Engineer: The target is an Oryza (rice) protein annotated as a retrovirus-related Pol polyprotein from transposon TNT 1-94-like beta-barrel domain-containing protein, and the design is a 75-residue minibinder.

Target: MAPRKRSHVRRKKPEERANANVSSLSNIFISAEPGATMPRWFITEAATNHMTSDKSIFSDLKPMAGLVIDGRAGAGAGLPMHGIGAVYSWEVVLQDVWYVPGMSTYIGLVSAGQLTAIGLKTEIAGDVCTITSADGSEVGKGRMVSDGIFQVDFLRVSV

Starting design: MTEEEKKAVKDLAEIIKFLKENADKVKDFSVDTKPRIRDVLSDIYHYFKSYSKNNKELQSQLKEFSKLFLYILIQ

In silico complex, binder last:
Amino acid sequence: MAPRKRSHVRRKKPEERANANVSSLSNIFISAEPGATMPRWFITEAATNHMTSDKSIFSDLKPMAGLVIDGRAGAGAGLPMHGIGAVYSWEVVLQDVWYVPGMSTYIGLVSAGQLTAIGLKTEIAGDVCTITSADGSEVGKGRMVSDGIFQVDFLRVSV
Amino acid sequence: MTEEEKKAVKDLAEIIKFLKENADKVKDFSVDTKPRIRDVLSDIYHYFKSYSKNNKELQSQLKEFSKLFLYILIQ
Repeated sequence: MAPRKRSHVRRKKPEERANANVSSLSNIFISAEPGATMPRWFITEAATNHMTSDKSIFSDLKPMAGLVIDGRAGAGAGLPMHGIGAVYSWEVVLQDVWYVPGMSTYIGLVSAGQLTAIGLKTEIAGDVCTITSADGSEVGKGRMVSDGIFQVDFLRVSV
Repeated sequence: MTEEEKKAVKDLAEIIKFLKENADKVKDFSVDTKPRIRDVLSDIYHYFKSYSKNNKELQSQLKEFSKLFLYILIQ
């Protein structure tokens, strides 16, 4: 029998963490865990295609030149894409992913539109996003990190 | 609007202004720092979301915040 004293230690309430003034954002992050270098994937409607900067997780990467349109409200020039291929990693298995080396290291974007185009359904309940195939099988799950943006727990799209 | 909601609108406006002025700097942060920034921004989102249920101004601000979040995410 081990009392969970640490489960009774209150983490700072959300309002206490977010009440930090603007300069605290720049000094941040002392209370945060050290950043993981593990890949993080995010589902968003703003991405026209799946994309990642991590060349190492591509199988069958075919060179291709193109311009990725930044999803931010018309701002900025697009990032060049250098290839397309399938991605196989611990968290995600996806087809037709763009290789975009100018994106942030160790992140990937999942296009909600591309998922819908191949017949998958995205269902949102509270802060949880569930992706299901046409036969009802669950193929992915994620958690909301911002409005319309979900961090992937897993997503495995074979075919 | 409650006094808490008025403060929340003011505070989030300052955060959005800061992010607009500094978002491009995120690309220069280390691979260890970028995930910390993303985690803090998500905490900020959830904090202000808790005040937004019946507040159209906060809802509008949160949509703008989330667009900045995505931009920062890909930096």

How does the design sit?

Analyst: All structures and binding effects here are computed rather than measured. The binder has three helices. In the first, Phe18 rests on the target's Val22, Leu25 and Ser26. The second runs across both that helical region and the target strand around Val145, with Lys49 forming a salt bridge to target Asp127. In the third, Phe69 and Leu73 cover hydrophobic strand residues, including the target's Ile149, Phe42 and Ile107.

Engineer: The first step substitutes V40M and H46S in the binder's second helix. What happens?

Analyst: Val40 grazes target Leu25 and Ile28, while His46 lies against target Val145. Predicted binding is reduced. The variant has no reliable placement on the target, so its contacts cannot be read. Serine may be too short to cover Val145, but the methionine could also be responsible.

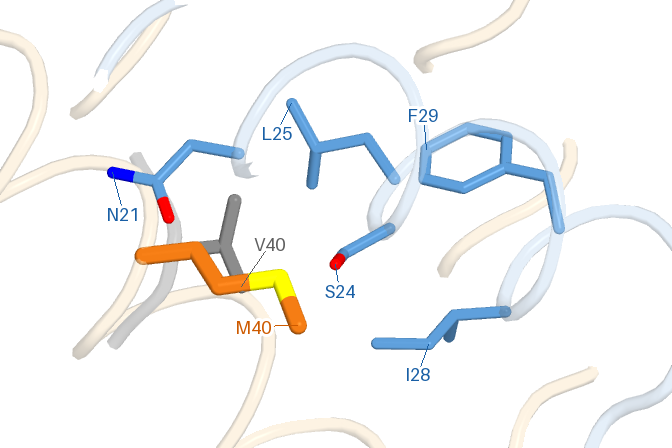
The V40M site near target Ser24, Leu25 and Ile28, with the old side chain gray, the new one orange and target residues blue. In every panel, a dashed line is a polar contact in that particular model; the description keeps to bonds found in a majority of the models.

Engineer: What about I37T with Y47H in the starting design?

Analyst: Ile37 rests on target Phe29, and Tyr47 on target Pro14, Glu15 and Ala18. The pair is predicted to bind worse. Thr37 only brushes target Ile28, and His47 hardly reaches target Asn21. Both side chains are smaller and more polar, so lost hydrophobic coverage is a plausible cause.

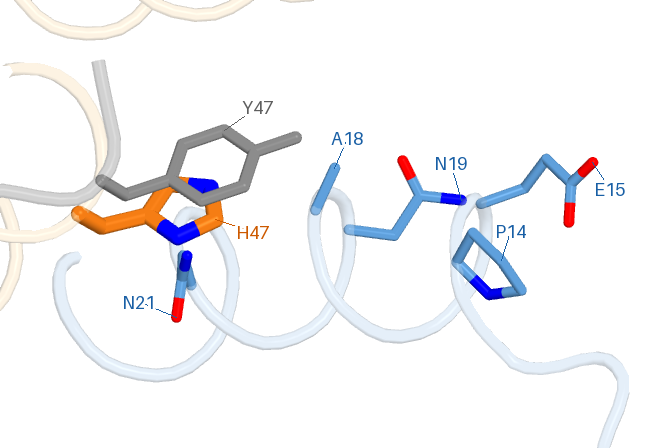
Y47H with target Pro14, Glu15, Ala18 and Asn21.

Engineer: And E14Q with Q75K?

Analyst: Both are peripheral: Glu14 skims target Val22, and the terminal Gln75 skims target Ser104. The result is a predicted loss, with no dependable pose. The binder becomes more positive, but such faint contacts do not explain the outcome.

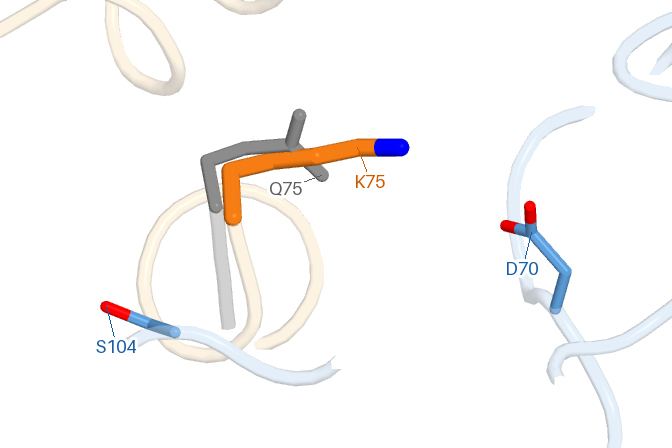
Q75K with target Asp70 and Ser104.

Engineer: Next come the neighbors Y47R and F48W.

Analyst: Tyr47 covers the target's Pro14, Glu15 and Ala18, and Phe48 just reaches that alanine. These substitutions are predicted to destabilize the complex, and its arrangement becomes uncertain. Trading a flat ring for a flexible charge might weaken the patch, or the larger tryptophan might crowd it.

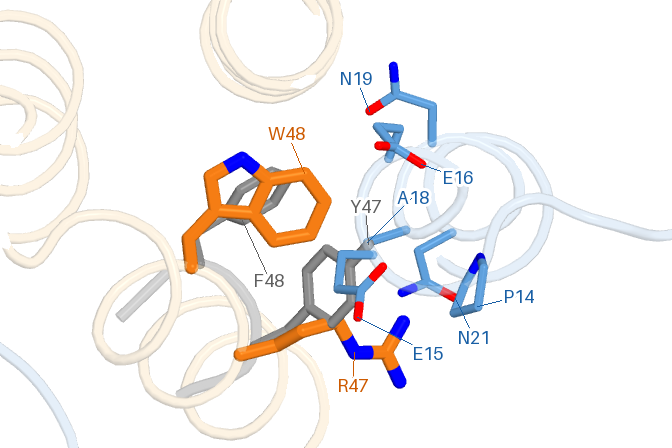
Y47R and F48W with target Pro14, Glu15 and Ala18.

Engineer: How do V31F and F65L fare?

Analyst: Val31, in a binder loop, sits against target Thr105 and Tyr106. Phe65, in the third helix, has slight contact with target Ser146. Predicted binding is reduced, and no clear pose emerges. A phenyl ring may not fit where valine does, though shrinking Phe65 could instead disturb the binder's own packing.

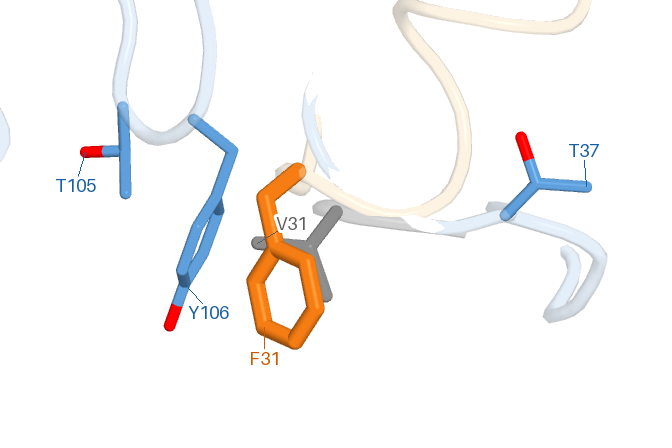
V31F with target Thr37, Thr105 and Tyr106.

Engineer: What does T33W with S66I do?

Analyst: Thr33 has no consistent partner on the target. Ser66 hydrogen-bonds to target Ser146 and the backbone of Asp147. This step is predicted to bind far worse, leaving the placement unresolved. Isoleucine has no hydroxyl for those bonds, a likely cost, although the bulky tryptophan may contribute.

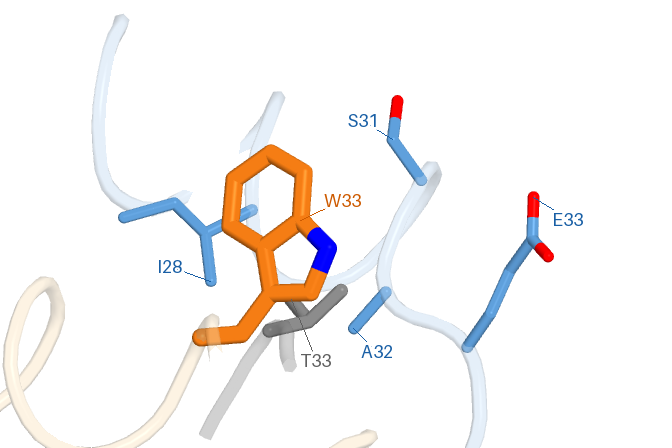
T33W with target Ile28, Ser31, Ala32 and Glu33.

Engineer: Then there is S42M on its own.

Analyst: Ser42 nestles against target Val145 and hydrogen-bonds to its backbone. The substitution gives a predicted loss. Methionine keeps the packing but drops the bond, and binder His46 loses its contact with Val145. New contacts, from Tyr45 to target Asp147 and Leu70 to target Ala73, do not compensate. An exposed strand backbone appears to suit a small polar partner.

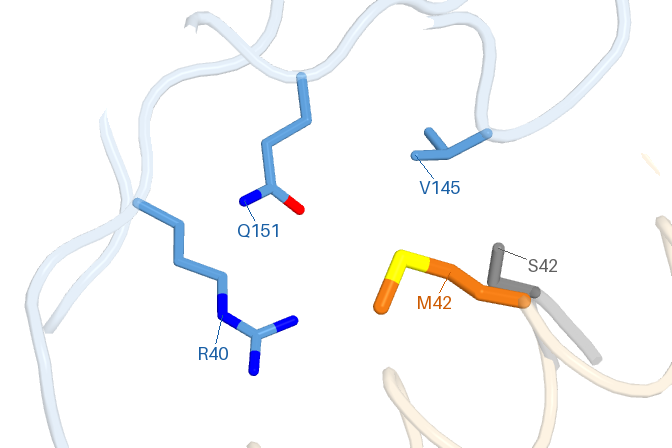
S42M with target Arg40, Val145 and Gln151.

Engineer: What follows from D32H with F69Y?

Analyst: Asp32, in the loop, makes a backbone-to-backbone hydrogen bond with target Gly35. Phe69 covers target Val145, Ser146 and Ile149. Predicted binding is improved, and this becomes the working design. His32 lies on target Pro34 and hydrogen-bonds to Thr37 and the Gly35 backbone, while Tyr69 keeps the old ring's partners. Binder Arg36 also meets target Glu33. The extra loop contacts may help, but neither substitution is tested alone.

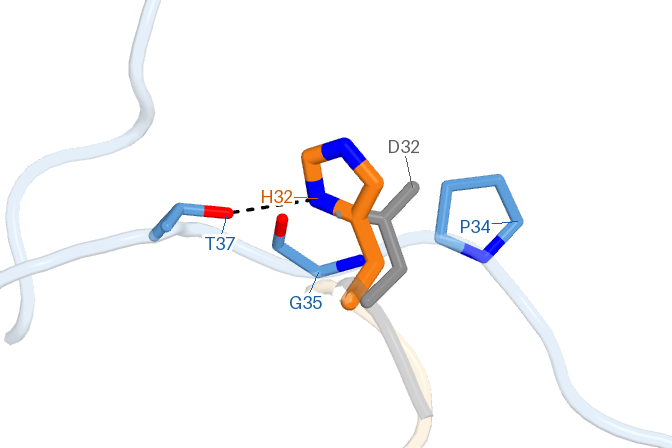
D32H with target Pro34, Gly35 and Thr37.

Engineer: On that background, what about L19A and K34D?

Analyst: Leu19 lightly touches target Leu25, and Lys34 lightly touches target Ser104. There is a large predicted loss, with no trustworthy pose. Those contacts hardly account for it. Alanine might hollow out the binder's helix packing, or the charge reversal might be unfavorable near target Glu33.

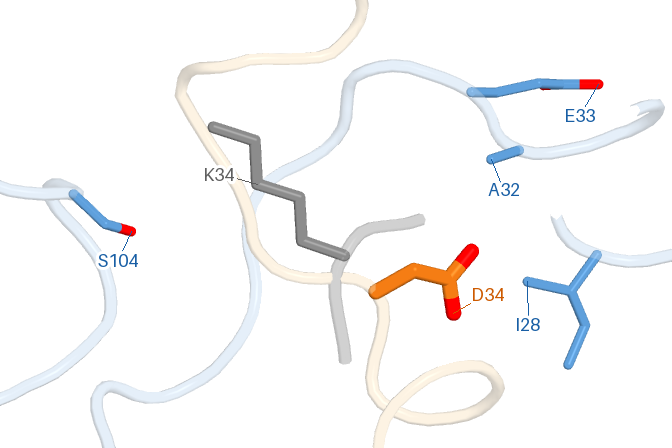
K34D with target Ala32, Glu33 and Ser104.

Engineer: The next step pairs the reversion H32D with V40H.

Analyst: His32 engages target Pro34, Gly35 and Thr37, and Val40 now rests on target Ile28. The pair is predicted to stabilize the complex and is carried forward. Asp32 keeps the bond to Thr37, His40 keeps the packing on Ile28, and binder Ile37 picks up target Phe29. Histidine is evidently dispensable at 32. At 40 it offers a flat face with polar edges, though the contacts do not establish the source of the gain.

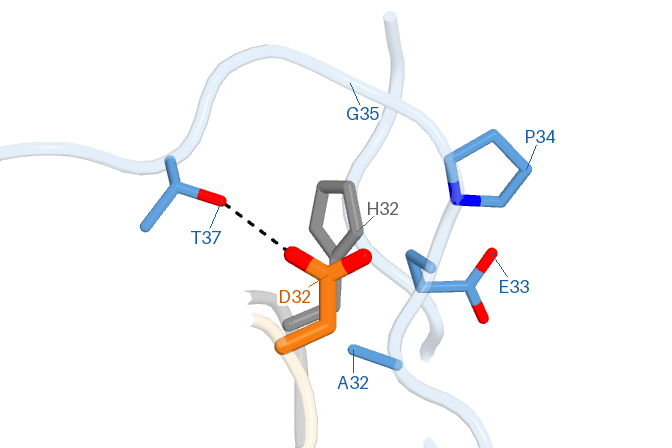
H32D with target Pro34, Gly35 and Thr37.

Engineer: What does F29W do alone?

Analyst: The binder's Phe29, in the loop, packs against the target's own Phe29. With tryptophan, predicted binding is sharply reduced. The new ring touches target Phe29 and Ala32, and the binder shifts, bringing its Ile15 onto target Asn21. Added contact is no guarantee of a better fit, and the larger ring may force an awkward seating.

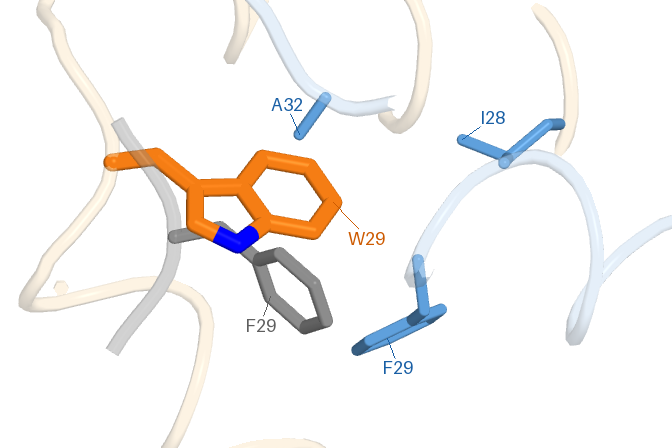
Binder F29W with target Ile28, Phe29 and Ala32.

Engineer: And F18W with L70N?

Analyst: Phe18 lies on target Leu25 and Ser26, and Leu70 on target Ile149. The combination is predicted to bind much worse, and its position cannot be pinned down. Tryptophan could crowd the target helix, while asparagine puts a polar amide beside a hydrophobic residue. Either could be costly.

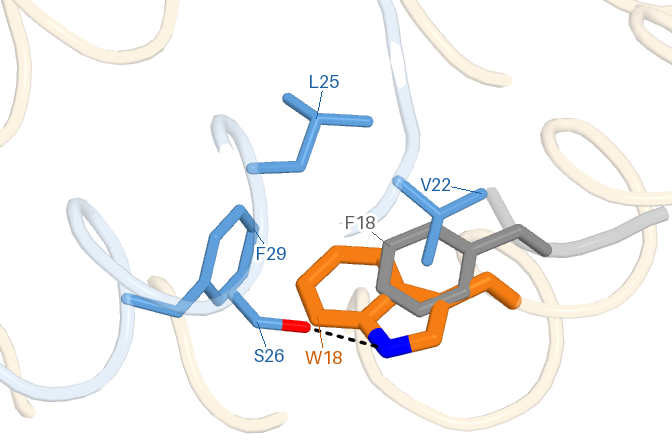
F18W with target Val22, Leu25, Ser26 and Phe29.

Engineer: What about F29K, again alone?

Analyst: The working design still has its phenylalanine against target Phe29. Lysine brings a predicted gain and is kept. It hydrogen-bonds to that target residue's backbone, and the pose shifts: His40 bonds to the backbone of target Asn19, Ile15 meets target Asn21, and Val31 meets target Thr37. Given the tryptophan result, a slimmer side chain may let the binder settle more comfortably.

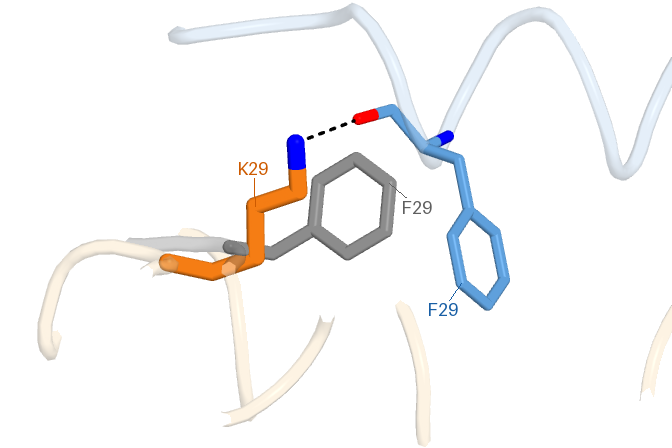
Binder F29K with target Phe29.

Engineer: How does the design respond to Y45F and L73H?

Analyst: Tyr45 spans target Met144, Ser146 and Asp147, while Leu73 sits on target Phe42 and Ile107. The predicted loss is large, and no convincing pose remains. Histidine is probably a poor match for that greasy patch, but the missing tyrosine hydroxyl may matter too.

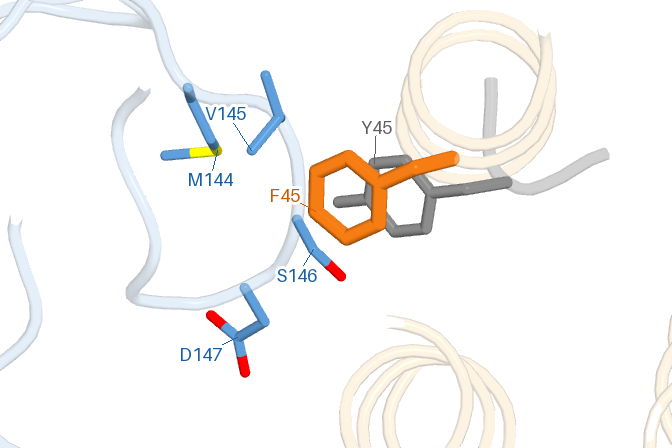
Y45F with target Met144, Val145, Ser146 and Asp147.

Engineer: Now two loop substitutions, K29I and D32G.

Analyst: Lys29 bonds to the backbone of target Phe29. Asp32 lies along target Pro34 and Gly35 and bonds to Thr37. The pair is predicted to bind better and joins the working design. Ile29 packs on target Phe29, while Gly32 only grazes the target loop. Binder Ser30 and Thr33 gain hydrogen bonds to the backbone of target Glu33, though Asp39 loses its salt bridge to target Arg40. Glycine may free the loop to make those bonds, and isoleucine offers packing without a bulky ring, but their shares cannot be separated.

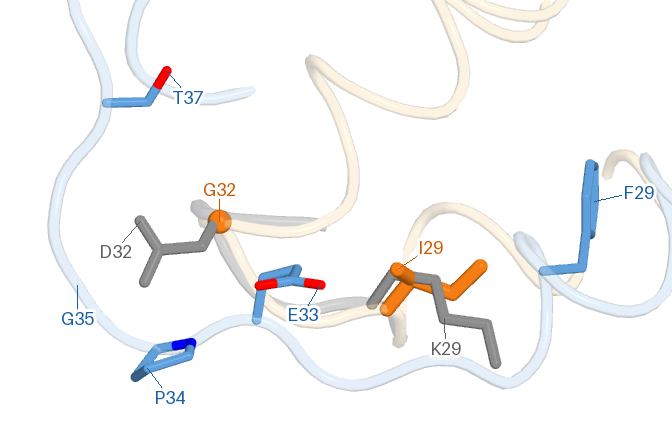
Binder D32G and K29I with target Phe29, Glu33, Pro34, Gly35 and Thr37.

Engineer: What happens with R36H and K67V?

Analyst: Arg36 leans on target Ile28 and forms a salt bridge with Glu33, whereas Lys67 has no lasting target contact. The step is predicted to destabilize the complex considerably. His36 bonds to the backbone of target Glu33 and Gly35, but the salt bridge goes, as do the bonds from Ser30 to target Glu33 and Thr33 to target Ser31. That disrupted network is a likely cause. Val67 stays off the target, though it could affect its own helix.

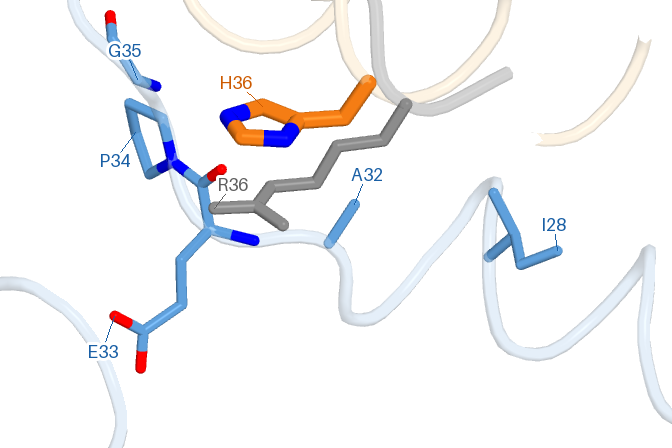
R36H with target Ile28, Glu33, Pro34 and Gly35.

Engineer: And D43K with Y47W?

Analyst: Asp43 sits against the like-charged target Glu16 and hydrogen-bonds to target Asn19. Tyr47 now covers target Glu16, Arg17 and Ala20. Predicted binding is reduced. Lys43 finds no stable partner, Trp47 lies on target Lys13, Pro14 and Arg17, and binder Ile15 and Leu19 lose contacts with the target helix. Removing an apparent repulsion may not repay the lost bond and rearranged packing.

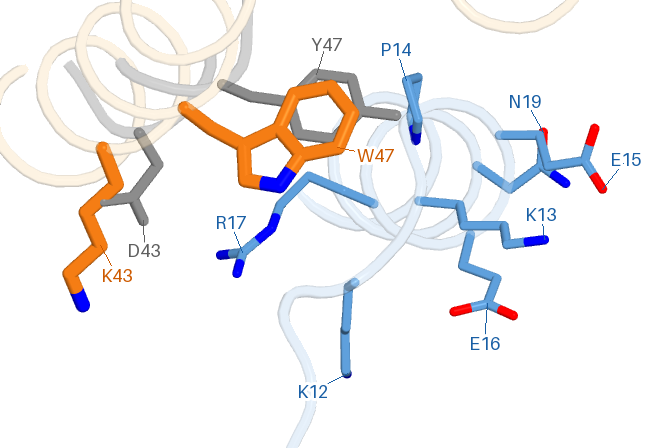
Y47W and D43K with target Lys13, Pro14, Glu16, Arg17 and Asn19.

Engineer: What about I15L with L70N?

Analyst: Ile15 rests on target Ala20 and Asn21. Leu70 now only brushes several target residues, including Leu109 and Ile149. A large loss is predicted. Leu15 moves to target Val22, which Phe18 no longer contacts, and Asn70 lies against Ile149. Binder Ser30 and Thr33 each lose a hydrogen bond. Both variants containing L70N show large predicted losses, suggesting an amide is unsuitable here, though neither isolates it.

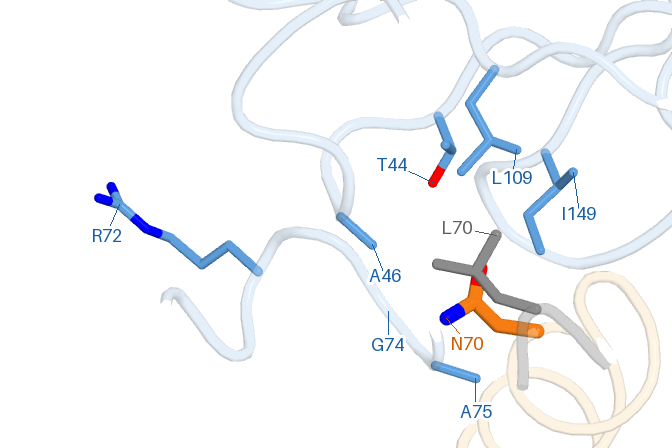
L70N with target Thr44, Ala46, Leu109 and Ile149.

Engineer: And F18L with Y45F?

Analyst: Phe18 covers target Val22, Leu25, Ser26 and Phe29, and Tyr45 covers target Met144, Ser146 and Asp147. The variant is predicted to bind worse. Leu18 barely reaches Val22 and Leu25, while Phe45 keeps the tyrosine's packing. Binder Ser30 and Thr33 again lose a bond each. Thinner coverage at 18 is the more visible explanation, but a cost from Y45F cannot be excluded.

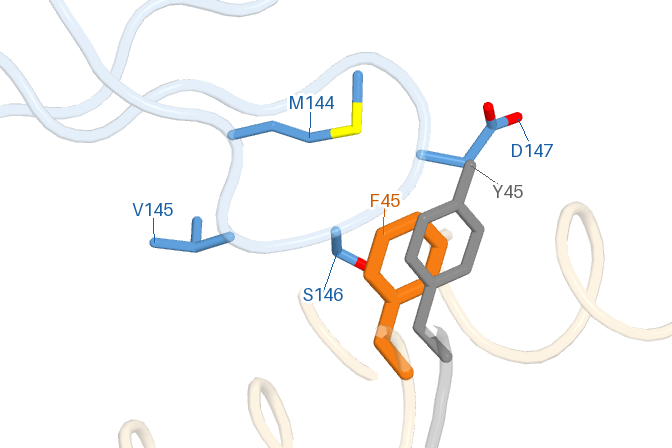
Y45F with target Met144, Ser146 and Asp147.

Engineer: Which design comes out best overall?

Analyst: It is the working design from the K29I and D32G step, which differs from the start by F29I, D32G, V40H and F69Y. It is predicted to bind far better than the start, with a confidently modelled interface.

Final design: MTEEEKKAVKDLAEIIKFLKENADKVKDISVGTKPRIRDHLSDIYHYFKSYSKNNKELQSQLKEFSKLYLYILIQ

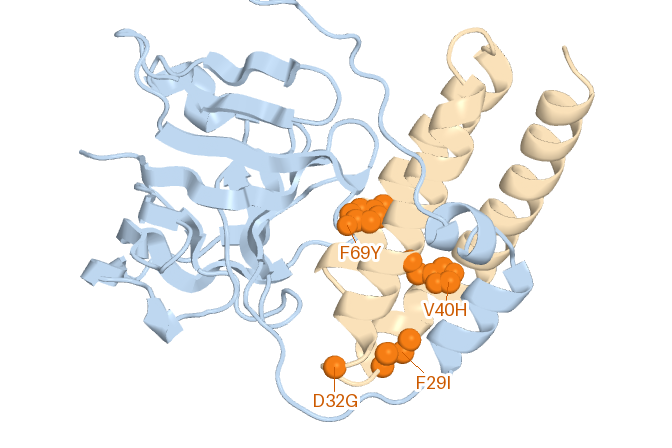
The final complex, with the target pale blue, the binder pale orange and the side chains that differ from the start as orange spheres.

Engineer: So what does this target want from a binder?

Analyst: The predictions favor hydrophobic coverage of two surfaces. On the helical side, binder Phe18, Leu19, Ile37 and Ile44 cover target Leu25, Ile28 and Phe29 between them, while Tyr47 lies over Glu16, Arg17 and Ala20. His40 combines packing there with hydrogen bonds to target Asn19 and Ser24. On the strand side, aromatic rings at binder positions 45 and 69 flank target Ser146, and Leu73 covers target Phe42 and Ile107.

They also favor well-placed polar groups: small hydroxyls at binder positions 42 and 66 for the backbone of target Val145 and Asp147, and positive side chains at 36 and 49 for target Glu33 and Asp127. The binder loop does best with isoleucine at 29 and glycine at 32 together, bonding to the target through Ser30 and Thr33.

The clearest things to avoid are a bulky aromatic at binder position 29 and methionine in place of Ser42, each tested alone. Paired substitutions argue more tentatively against polar residues at 37, 70 and 73, resizing Phe18, or replacing Arg36, Tyr47 or Ser66.